# Minibinder mutations against a TetR/AcrR family regulator

The target was a bacterial transcriptional regulator of the TetR/AcrR family, or possibly one domain of it.

Target sequence: MSSWEQREKFLVDVARRQLRGHKTFDLVRSHLVKASQISKGTVYNHFPSEADLMVAVATAEFQDFLEQAKEDRKSFDDPLWAFLFHHCHRISDVMCDDRFVIVRVMPNPEILSQASESYQTAFNEAFGAYTQWTDELIAEMGEVPGFDRPALVRDFIRGTMINIDDADSTCGDLPVYQQYCYALTHLLGHSDKRIPTQSDLKQWLSMLREAA

Starting binder, a 72-residue minibinder: SDRFLDRLFSADPKDRLALAREAYERLRRDPRARRNPEVQALLAELKTFLDEDDAADVGISIFAIYQELDRQ

The predicted pose of the binder on its target:
């Protein structure tokens, strides 16, 4: 990895940490200069516009979601449970660790078009790879006709991520996780008799927090 | 770890150097670090930045060490 690439990853990591607990993308490059202690010229060379910074952060978020998803998939043979626990993992990052909810701002074609071509390409690649993982896992569960279920699920996940963040639910609020599993399972056209119990979710959350 | 990096990145330059010296001593003794030649090279580099009181470069260096340890 080049020193340019290493510095970019560092700057993006600093930005993601600065955004924890925030409800808007209110971090600008001058904040990043102060927090990183890297010169203004160097930071602005990496991110010539505020859109470049926002898109770079979103790219890292979707890359991380895919990495998380691949690890979560390894923990469960059942593709439905892998999907449900992956999405429980994502909301647990919000409820337990104050992770910034990137879907408040990205994807958004207006914002994306304001970034440089290299950042647009990187974001489209990261977002596309995560979407592909999602669609492949939904197909693996068994196709259920009647609706565009991947689109329904994507819309519901986005709204739920924002609403859970706004509600300030506590980390171990097991009914929140189980209601999410219920809704996702029904949107996918599968039986709610297959969803994890609160005991399953408690065990999973305990193991997840211990490994962290 | 994540908690330590949060402290490091919110610290002013003087406090960052102090935290980085703590991290250096802890990481030197970590068996995972001792077994990894890449981390050993990064630790040697971190030591030079600490000796120079280079607050910016210690941040990048420590970040690189934790990335390498996470890869193991």
């Amino acid at each position: 990895m080049s020193s340019w690439e290493q510095r970019e990853k560092f700057l993006v990591d600093v930005a993601r940490r600065q955004l924890r607990g925030h409800k808007t993308f209110d971090l600008v490059r001058s904040h990043l200069v102060k927090a990183s202690q890297i010169s203004k010229g160097t930071v602005y060379n990496h991110f010539p516009s505020e859109a470049d910074l926002m898109v770079a952060v979103a790219t890292a978020e979707f890359q991380d979601f895919l990495e998380q998803a691949k690890e979560d998939r390894k923990s469960f043979d059942d593709p439905l449970w892998a999907f449900l626990f992956h999405h429980c993992h994502r909301i647990s990052d919000v409820m337990c660790d104050d992770r910034f909810v990137i879907v408040r701002v990205m994807p958004n074609p207006e914002i994306l078009s304001q970034a440089s071509e290299s950042y647009q390409t990187a974001f489209n690649e990261a977002f596309g790879a995560y979407t592909q993982w999602t669609d492949e896992l939904i197909a693996e569960m068994g196709e259920v006709p009647g609706f565009d279920r991947p689109a329904l699920v994507r819309d519901f996940i986005r709204g739920t991520m924002i609403n859970i963040d706004d509600a300030d639910s506590t980390c171990g609020d097991l009914p929140v996780y189980q209601q999410y599993c219920y809704a996702l399972t029904h949107l996918l056209g599968h039986s709610d008799k297959r969803i994890p119990t609160q005991s399953d979710l408690k065990q999973w959350l305990s193991m997840l927090r211990e490994a962290a | 770890s994540d908690r330590f990096l949060d402290r490091l990145f919110s610290a002013d330059p003087k406090d960052r150097l102090a935290l980085a010296r703590e991290a250096y001593e802890r990481l030197r003794r970590d068996p995972r670090a001792r077994r990894n030649p890449e981390v050993q090279a990064l630790l040697a580099e971190l030591k030079t930045f600490l000796d120079e009181d280079d607050a910016a470069d210690v941040g990048i260096s420590i970040f690189a060490i934790y990335q390498e340890l996470d890869r193991q």

The site lay near the target's N-terminus. It included nonpolar Phe10, Val14 and Ile38, charged Arg7, Lys9, Asp13, Arg17 and Arg20, and the stretch from Ala35 to Gln37. All structures and outcomes here were computed, and none was checked by experiment.

Each design was compared with its parent sequence, the best binder up to that point. Mutated positions always belong to the binder, and the residues they contact belong to the target.

## Leu5Glu, Phe9Trp, Ala11Asp and Phe63His

In helix 1, Leu5 lay against target Arg17, and Phe9 against Phe10, Val14 and Arg17. The loop residue Ala11 made a backbone hydrogen bond to Gln37, while Phe63 in helix 5 covered Lys9, Phe10 and Asp13. The predicted verdict was reduced binding, and the parent stayed. No reliable complex emerged. Added charge or bulk may have disturbed the nonpolar contacts, but no single mutation could be blamed.

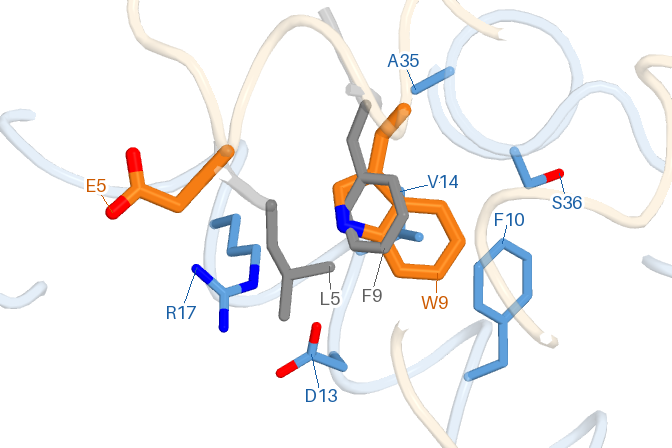
Phe9Trp and Leu5Glu, overlaid on the parent's pose near target Phe10, Val14 and Arg17, with old side chains gray, new ones orange and target residues blue. In every panel, a dashed line is a polar contact in that particular model; the text goes by what most predictions agree on, which may be fewer bonds.

## Ala11Val and Leu42Asn

Ala11 bonded to target Gln37 through its backbone, and Leu42 in helix 4 had no lasting partner. Of parent and variant, the better predicted binder was the variant, which became the parent. Neither new residue held a contact. Binder Ala55 and Ala56 now met Gln37 and Ile38, while binder Phe9 and Arg16 lost some contacts, so the gain may have come from a shift in seating.

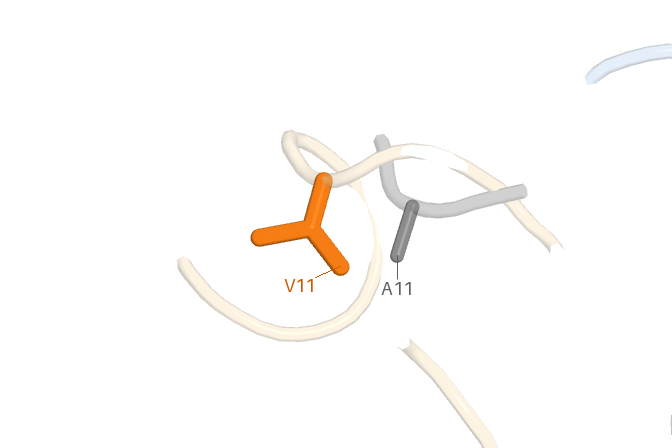
Ala11Val, with no target residue close enough to draw.

## Leu5Met and Ile60Val

Leu5 touched target Arg17, and Ile60 in helix 5 touched Gln6, Arg7, Phe10 and Ile38. The model suggested that the pair left the binder holding less tightly, so it was dropped. The pose was too uncertain to show why.

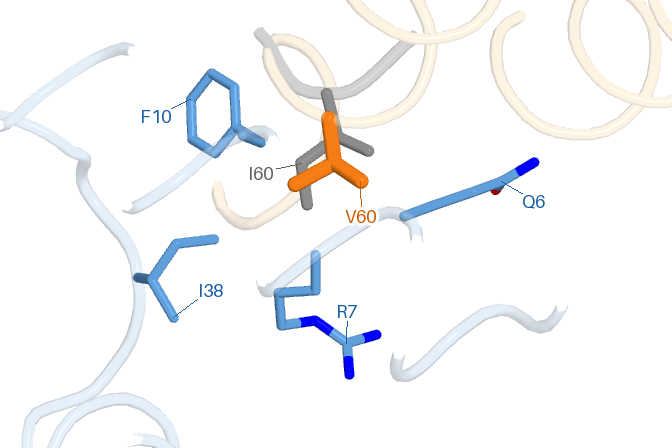
Ile60Val beside target Gln6, Arg7, Phe10 and Ile38.

## Phe9Ala and Phe63Leu

Phe9 rested on target Phe10 and Val14, and Phe63 on Lys9, Phe10 and Asp13. The computed verdict was greatly reduced binding, and the parent was kept. No dependable pose was found. Shrinking both side chains probably left the target's nonpolar patch poorly covered.

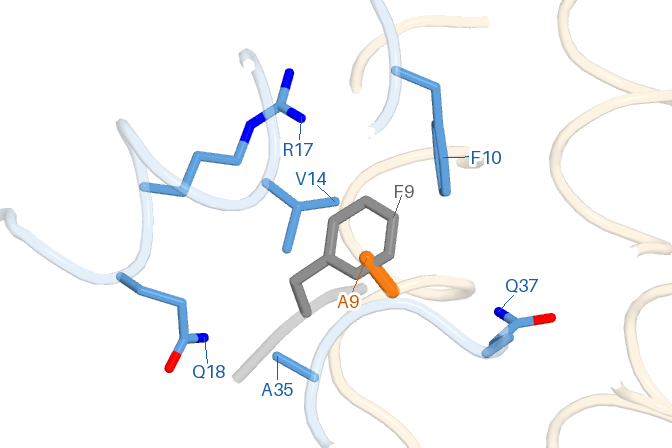
Phe9Ala near target Phe10, Val14 and Arg17.

## Phe9Ile and Arg16Phe

Phe9 contacted target Phe10 and Val14, while Arg16 in helix 2 hydrogen-bonded to the Ala35 backbone. Between parent and variant, the prediction favored the variant by far, and it was carried forward. Ile9 settled on Val14 and Arg17, Phe16 leaned on Gln37, and binder Phe63 also reached Val14 and Arg17. Compact, branched isoleucine may have fitted better than a ring, though this design did not separate the mutations.

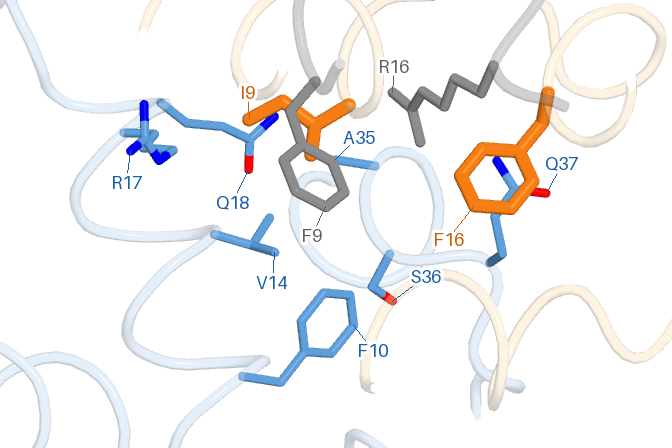
Phe9Ile and Arg16Phe near target Val14, Arg17, Ala35 and Gln37.

## Val11Ala and Leu27Phe

Neither Val11 nor Leu27, in helix 2, held a target contact. These mutations were expected to loosen binding and were discarded. The new residues also made no lasting contact. Among other shifts, binder Ala55 and Ala56 left Gln37 and Ile38, suggesting an indirect effect.

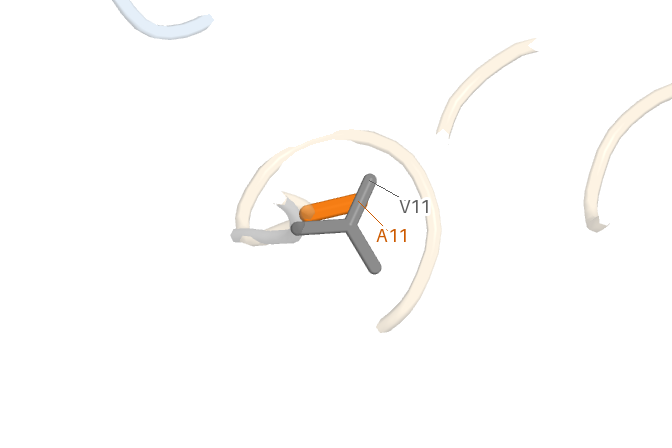
Val11Ala, with no target residue within drawing range.

## Asp6Phe and Ile9Thr

Asp6 in helix 1 formed salt bridges with target Arg17 and Arg20, and Ile9 touched Val14 and Arg17. The modelled verdict was much weaker binding, so the parent stood. No trustworthy pose remained. Phenylalanine cannot balance the arginines' charge, and threonine offers less nonpolar surface, so either could have contributed.

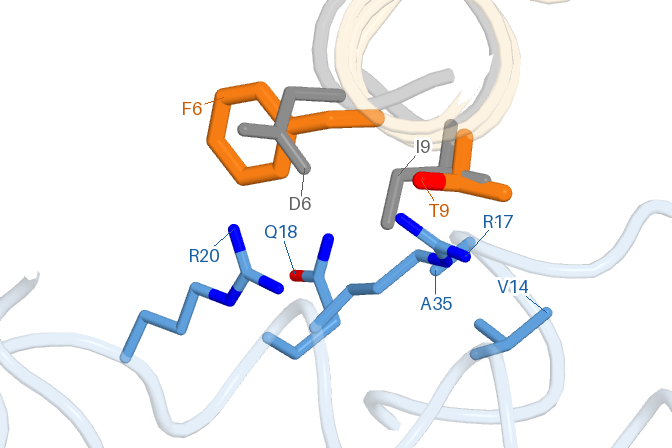
Ile9Thr and Asp6Phe near target Val14, Arg17 and Arg20.

## Ala64Ser

Ala64 in helix 5 had no regular target partner. Of the two sequences, the better predicted binder was the parent, which was retained. Ser64 found no partner either, and neighboring Phe63 moved from target Val14 and Arg17 to Lys9. Serine favors helices less than alanine does, which may have unsettled helix 5.

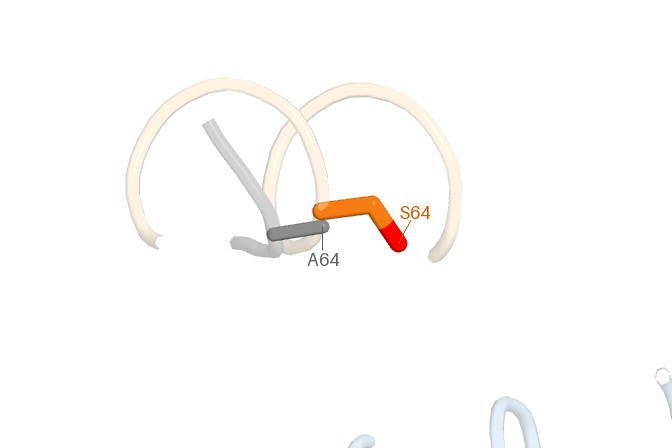
Ala64Ser, too far from the target for any of its residues to be drawn.

## Leu5Met and Glu45Lys

Leu5 lay on target Arg17, while Glu45 in helix 4 made no persistent contact. The pair was predicted to tighten binding and entered the parent sequence. Met5 kept the Arg17 contact, Lys45 had no steady partner, and binder Ile60 regained Ile38. These contacts did not clearly explain the gain.

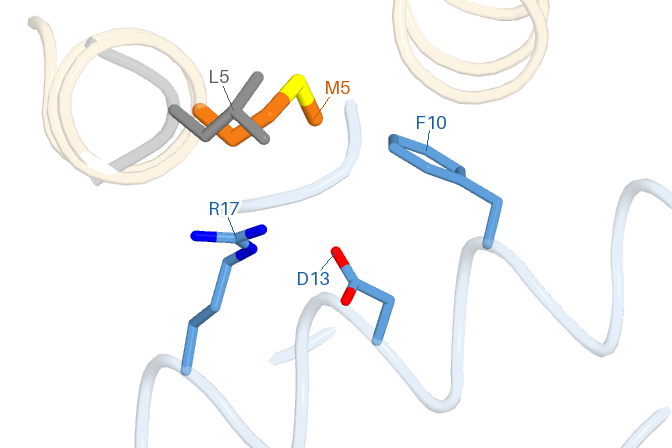
Leu5Met beside target Phe10, Asp13 and Arg17.

## Ile9Asp, Ala55Met, Ile60Arg and Gln67Leu

Ile9 touched target Val14 and Arg17, loop residue Ala55 touched Gln37, and Ile60 touched Gln6, Arg7, Phe10 and Ile38. Gln67 in helix 5 had no stable partner by then. The predicted verdict was sharply reduced binding, and the design was set aside. It gave no credible pose. Burying charges at positions 9 and 60 was a plausible cause, though neither was tested alone.

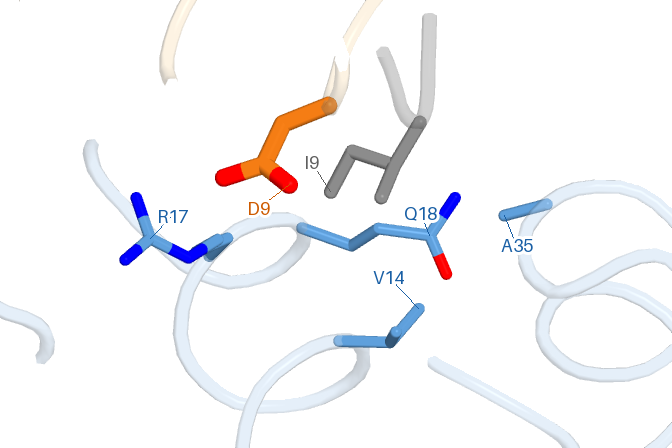
Ile9Asp, overlaid on the parent's pose near target Val14 and Arg17.

## Asp53Gly and Phe63His

Loop residue Asp53 lacked a target contact, while Phe63 covered Lys9, Phe10 and Asp13. Neither parent nor variant was clearly the better predicted binder, so the parent stayed. Gly53 made no contact, and His63 kept the ring's partners while adding a hydrogen bond to Asp13. A polar ring apparently suited this partly charged surface about equally well.

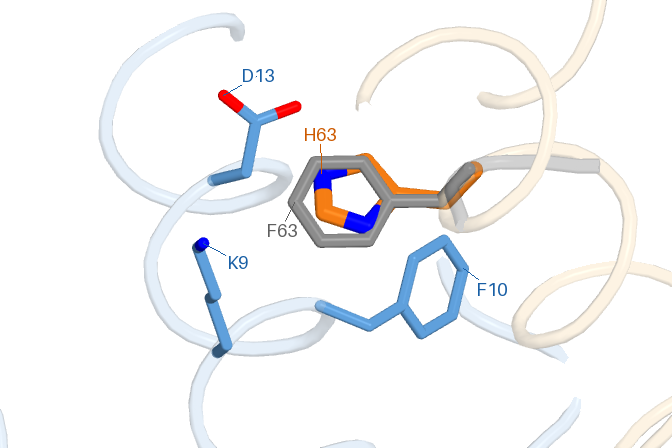
Phe63His against target Lys9, Phe10 and Asp13.

## Lys47Arg, Ala56Gly, Ile60Val and Phe63His

Lys47 in helix 4 had no steady partner. In helix 5, Ala56 touched target Ile38, Ile60 touched Gln6, Arg7, Phe10 and Ile38, and Phe63 touched Lys9, Phe10 and Asp13. Together the mutations were predicted to strengthen binding, and all were adopted. Arg47 stayed unpaired, Gly56 only grazed Gln37 and Ile38, Val60 gave up Ile38, and His63 kept the ring's contacts. Binder Met5 reached Phe10, and binder Asp57 formed a salt bridge with Arg7. Smaller side chains may have let helix 5 settle differently.

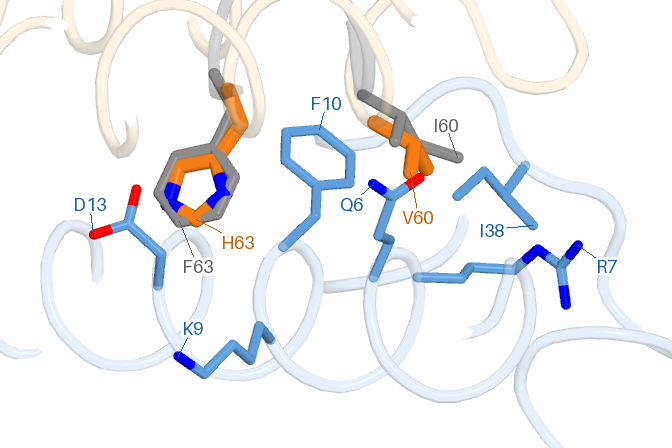
Ile60Val and Phe63His near target Arg7, Lys9, Phe10 and Asp13.

## Phe16His and Gly59Ile

Phe16 leaned on target Gln37, and Gly59 in helix 5 just brushed Phe10. The computed verdict was far weaker binding, and the parent was kept. His16 still met Gln37, and Ile59 pressed on Phe10. Although helix 1 gained some contacts, binder Asp2 lost its backbone bond to Arg17, Ile9 left Val14, and Asp57 left Arg7. Bulk at position 59 may have wedged the binder out of place.

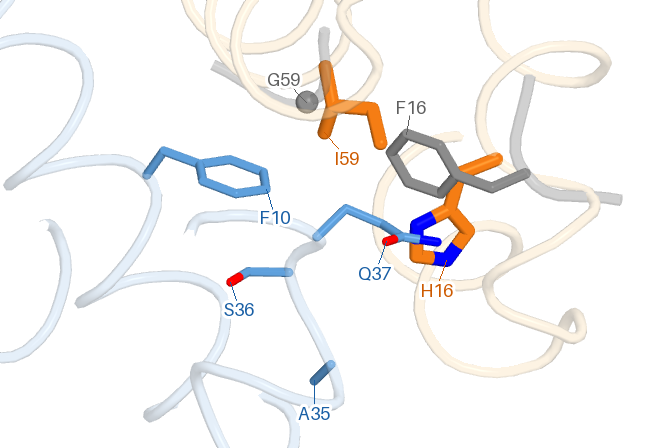
Phe16His and Gly59Ile near target Gln37 and Phe10.

## Asp57Glu and Val60Pro

Asp57 paired with target Arg7, and Val60 touched Gln6, Arg7 and Phe10. Of parent and variant, neither was predicted to bind clearly better, and the parent remained. Glu57 preserved the salt bridge, while Pro60 traded Gln6 for Ile38. Keeping an acid and a compact nonpolar residue apparently sufficed.

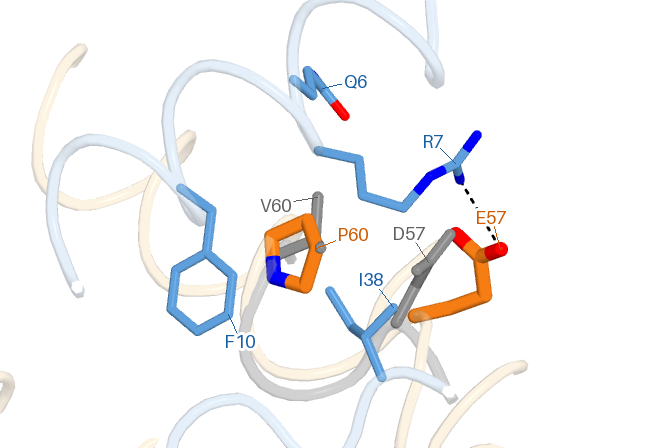
Val60Pro and Asp57Glu near target Arg7, Phe10 and Ile38.

## Asp2Asn and Phe16Leu

Asp2 in helix 1 held target Arg17 through a backbone hydrogen bond and a salt bridge, and Phe16 touched Gln37. The pair was expected to leave binding about as tight and was not adopted. Asn2 kept only the backbone bond, and Leu16 stayed on Gln37. New Gln37 contacts from binder Val11 and Pro13 may have offset the lost charge.

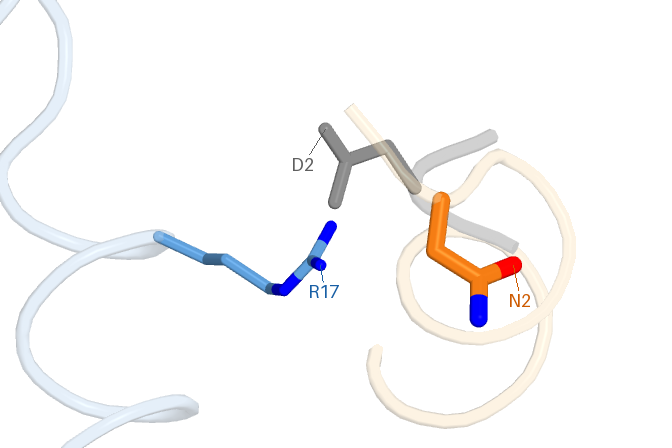
Asp2Asn beside target Arg17.

## Glu38Asp

Binder Glu38 in helix 4 hydrogen-bonded to target Gln6. The predicted verdict was essentially unchanged binding, so the parent stayed. The shorter Asp38 lost the bond, which suggested that it had contributed little.

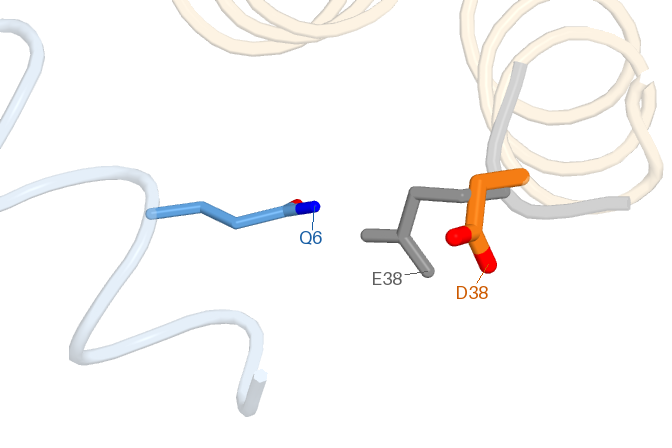
Glu38Asp near target Gln6.

## Phe16Arg

Phe16 rested against target Gln37. Of the two sequences, the better predicted binder was the variant, which became the parent. The restored Arg16 touched Gln37 and hydrogen-bonded to the backbone of Ala35 and Ser36, as a phenyl ring cannot. Binder Pro13 and Ala55 regained Gln37, and Asp2 again paired with Arg20. This suggested that the earlier gain from Phe9Ile with Arg16Phe had come from isoleucine, although the background had since changed.

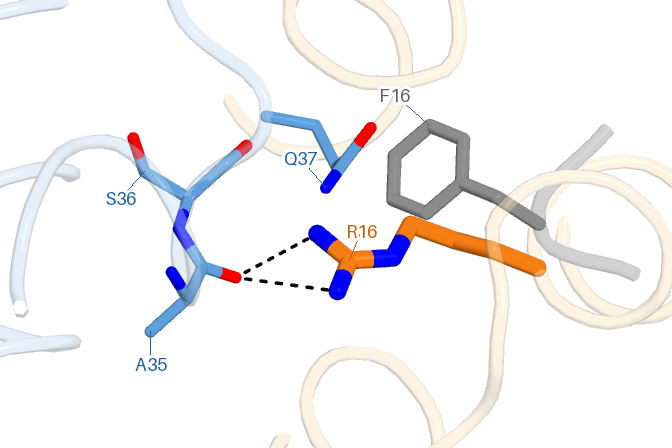
Phe16Arg beside target Ala35, Ser36 and Gln37.

## The final design

The Phe16Arg variant was the best overall, with a confidently modelled interface and far better predicted binding than the start. It carried Leu5Met, Phe9Ile, Ala11Val, Leu42Asn, Glu45Lys, Lys47Arg, Ala56Gly, Ile60Val and Phe63His.

Final sequence: SDRFMDRLISVDPKDRLALAREAYERLRRDPRARRNPEVQANLAKLRTFLDEDDAGDVGVSIHAIYQELDRQ

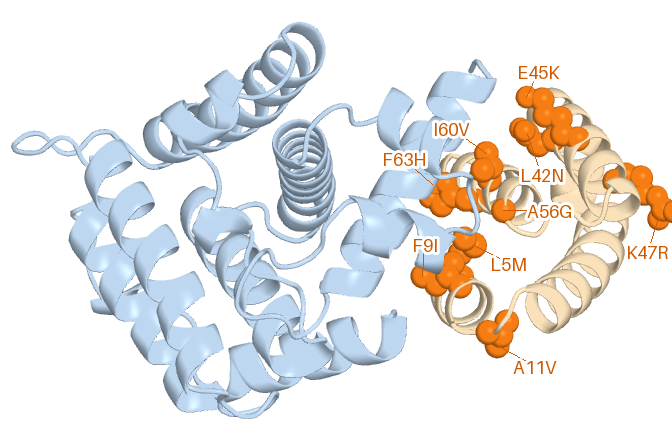
The final complex, with the target pale blue, the binder pale orange and side chains that differ from the start as orange spheres.

## What the predictions favored

The predictions favored nonpolar cover for target Phe10, Val14 and the stem of Arg17, supplied by binder Met5, Ile9 and a compact residue at 60. Position 63 accepted phenylalanine or histidine. Around this core, binder Asp2 and Asp6 faced Arg17 and Arg20, though the charge at 2 appeared dispensable, and either acid at 57 paired with Arg7. Arginine was preferred to phenylalanine at 16, where it could bond to the target backbone. In the final model, binder Pro13 and Ala55 also met Gln37, Asn42 bonded to Gln6, and Lys45 to Ser3 and Gln6.

The predictions argued against serine at 64. They also disfavored designs with a tiny, polar or charged residue at 9, no acid at 6, bulk at 59 or arginine at 60, although each of those changes came with other mutations.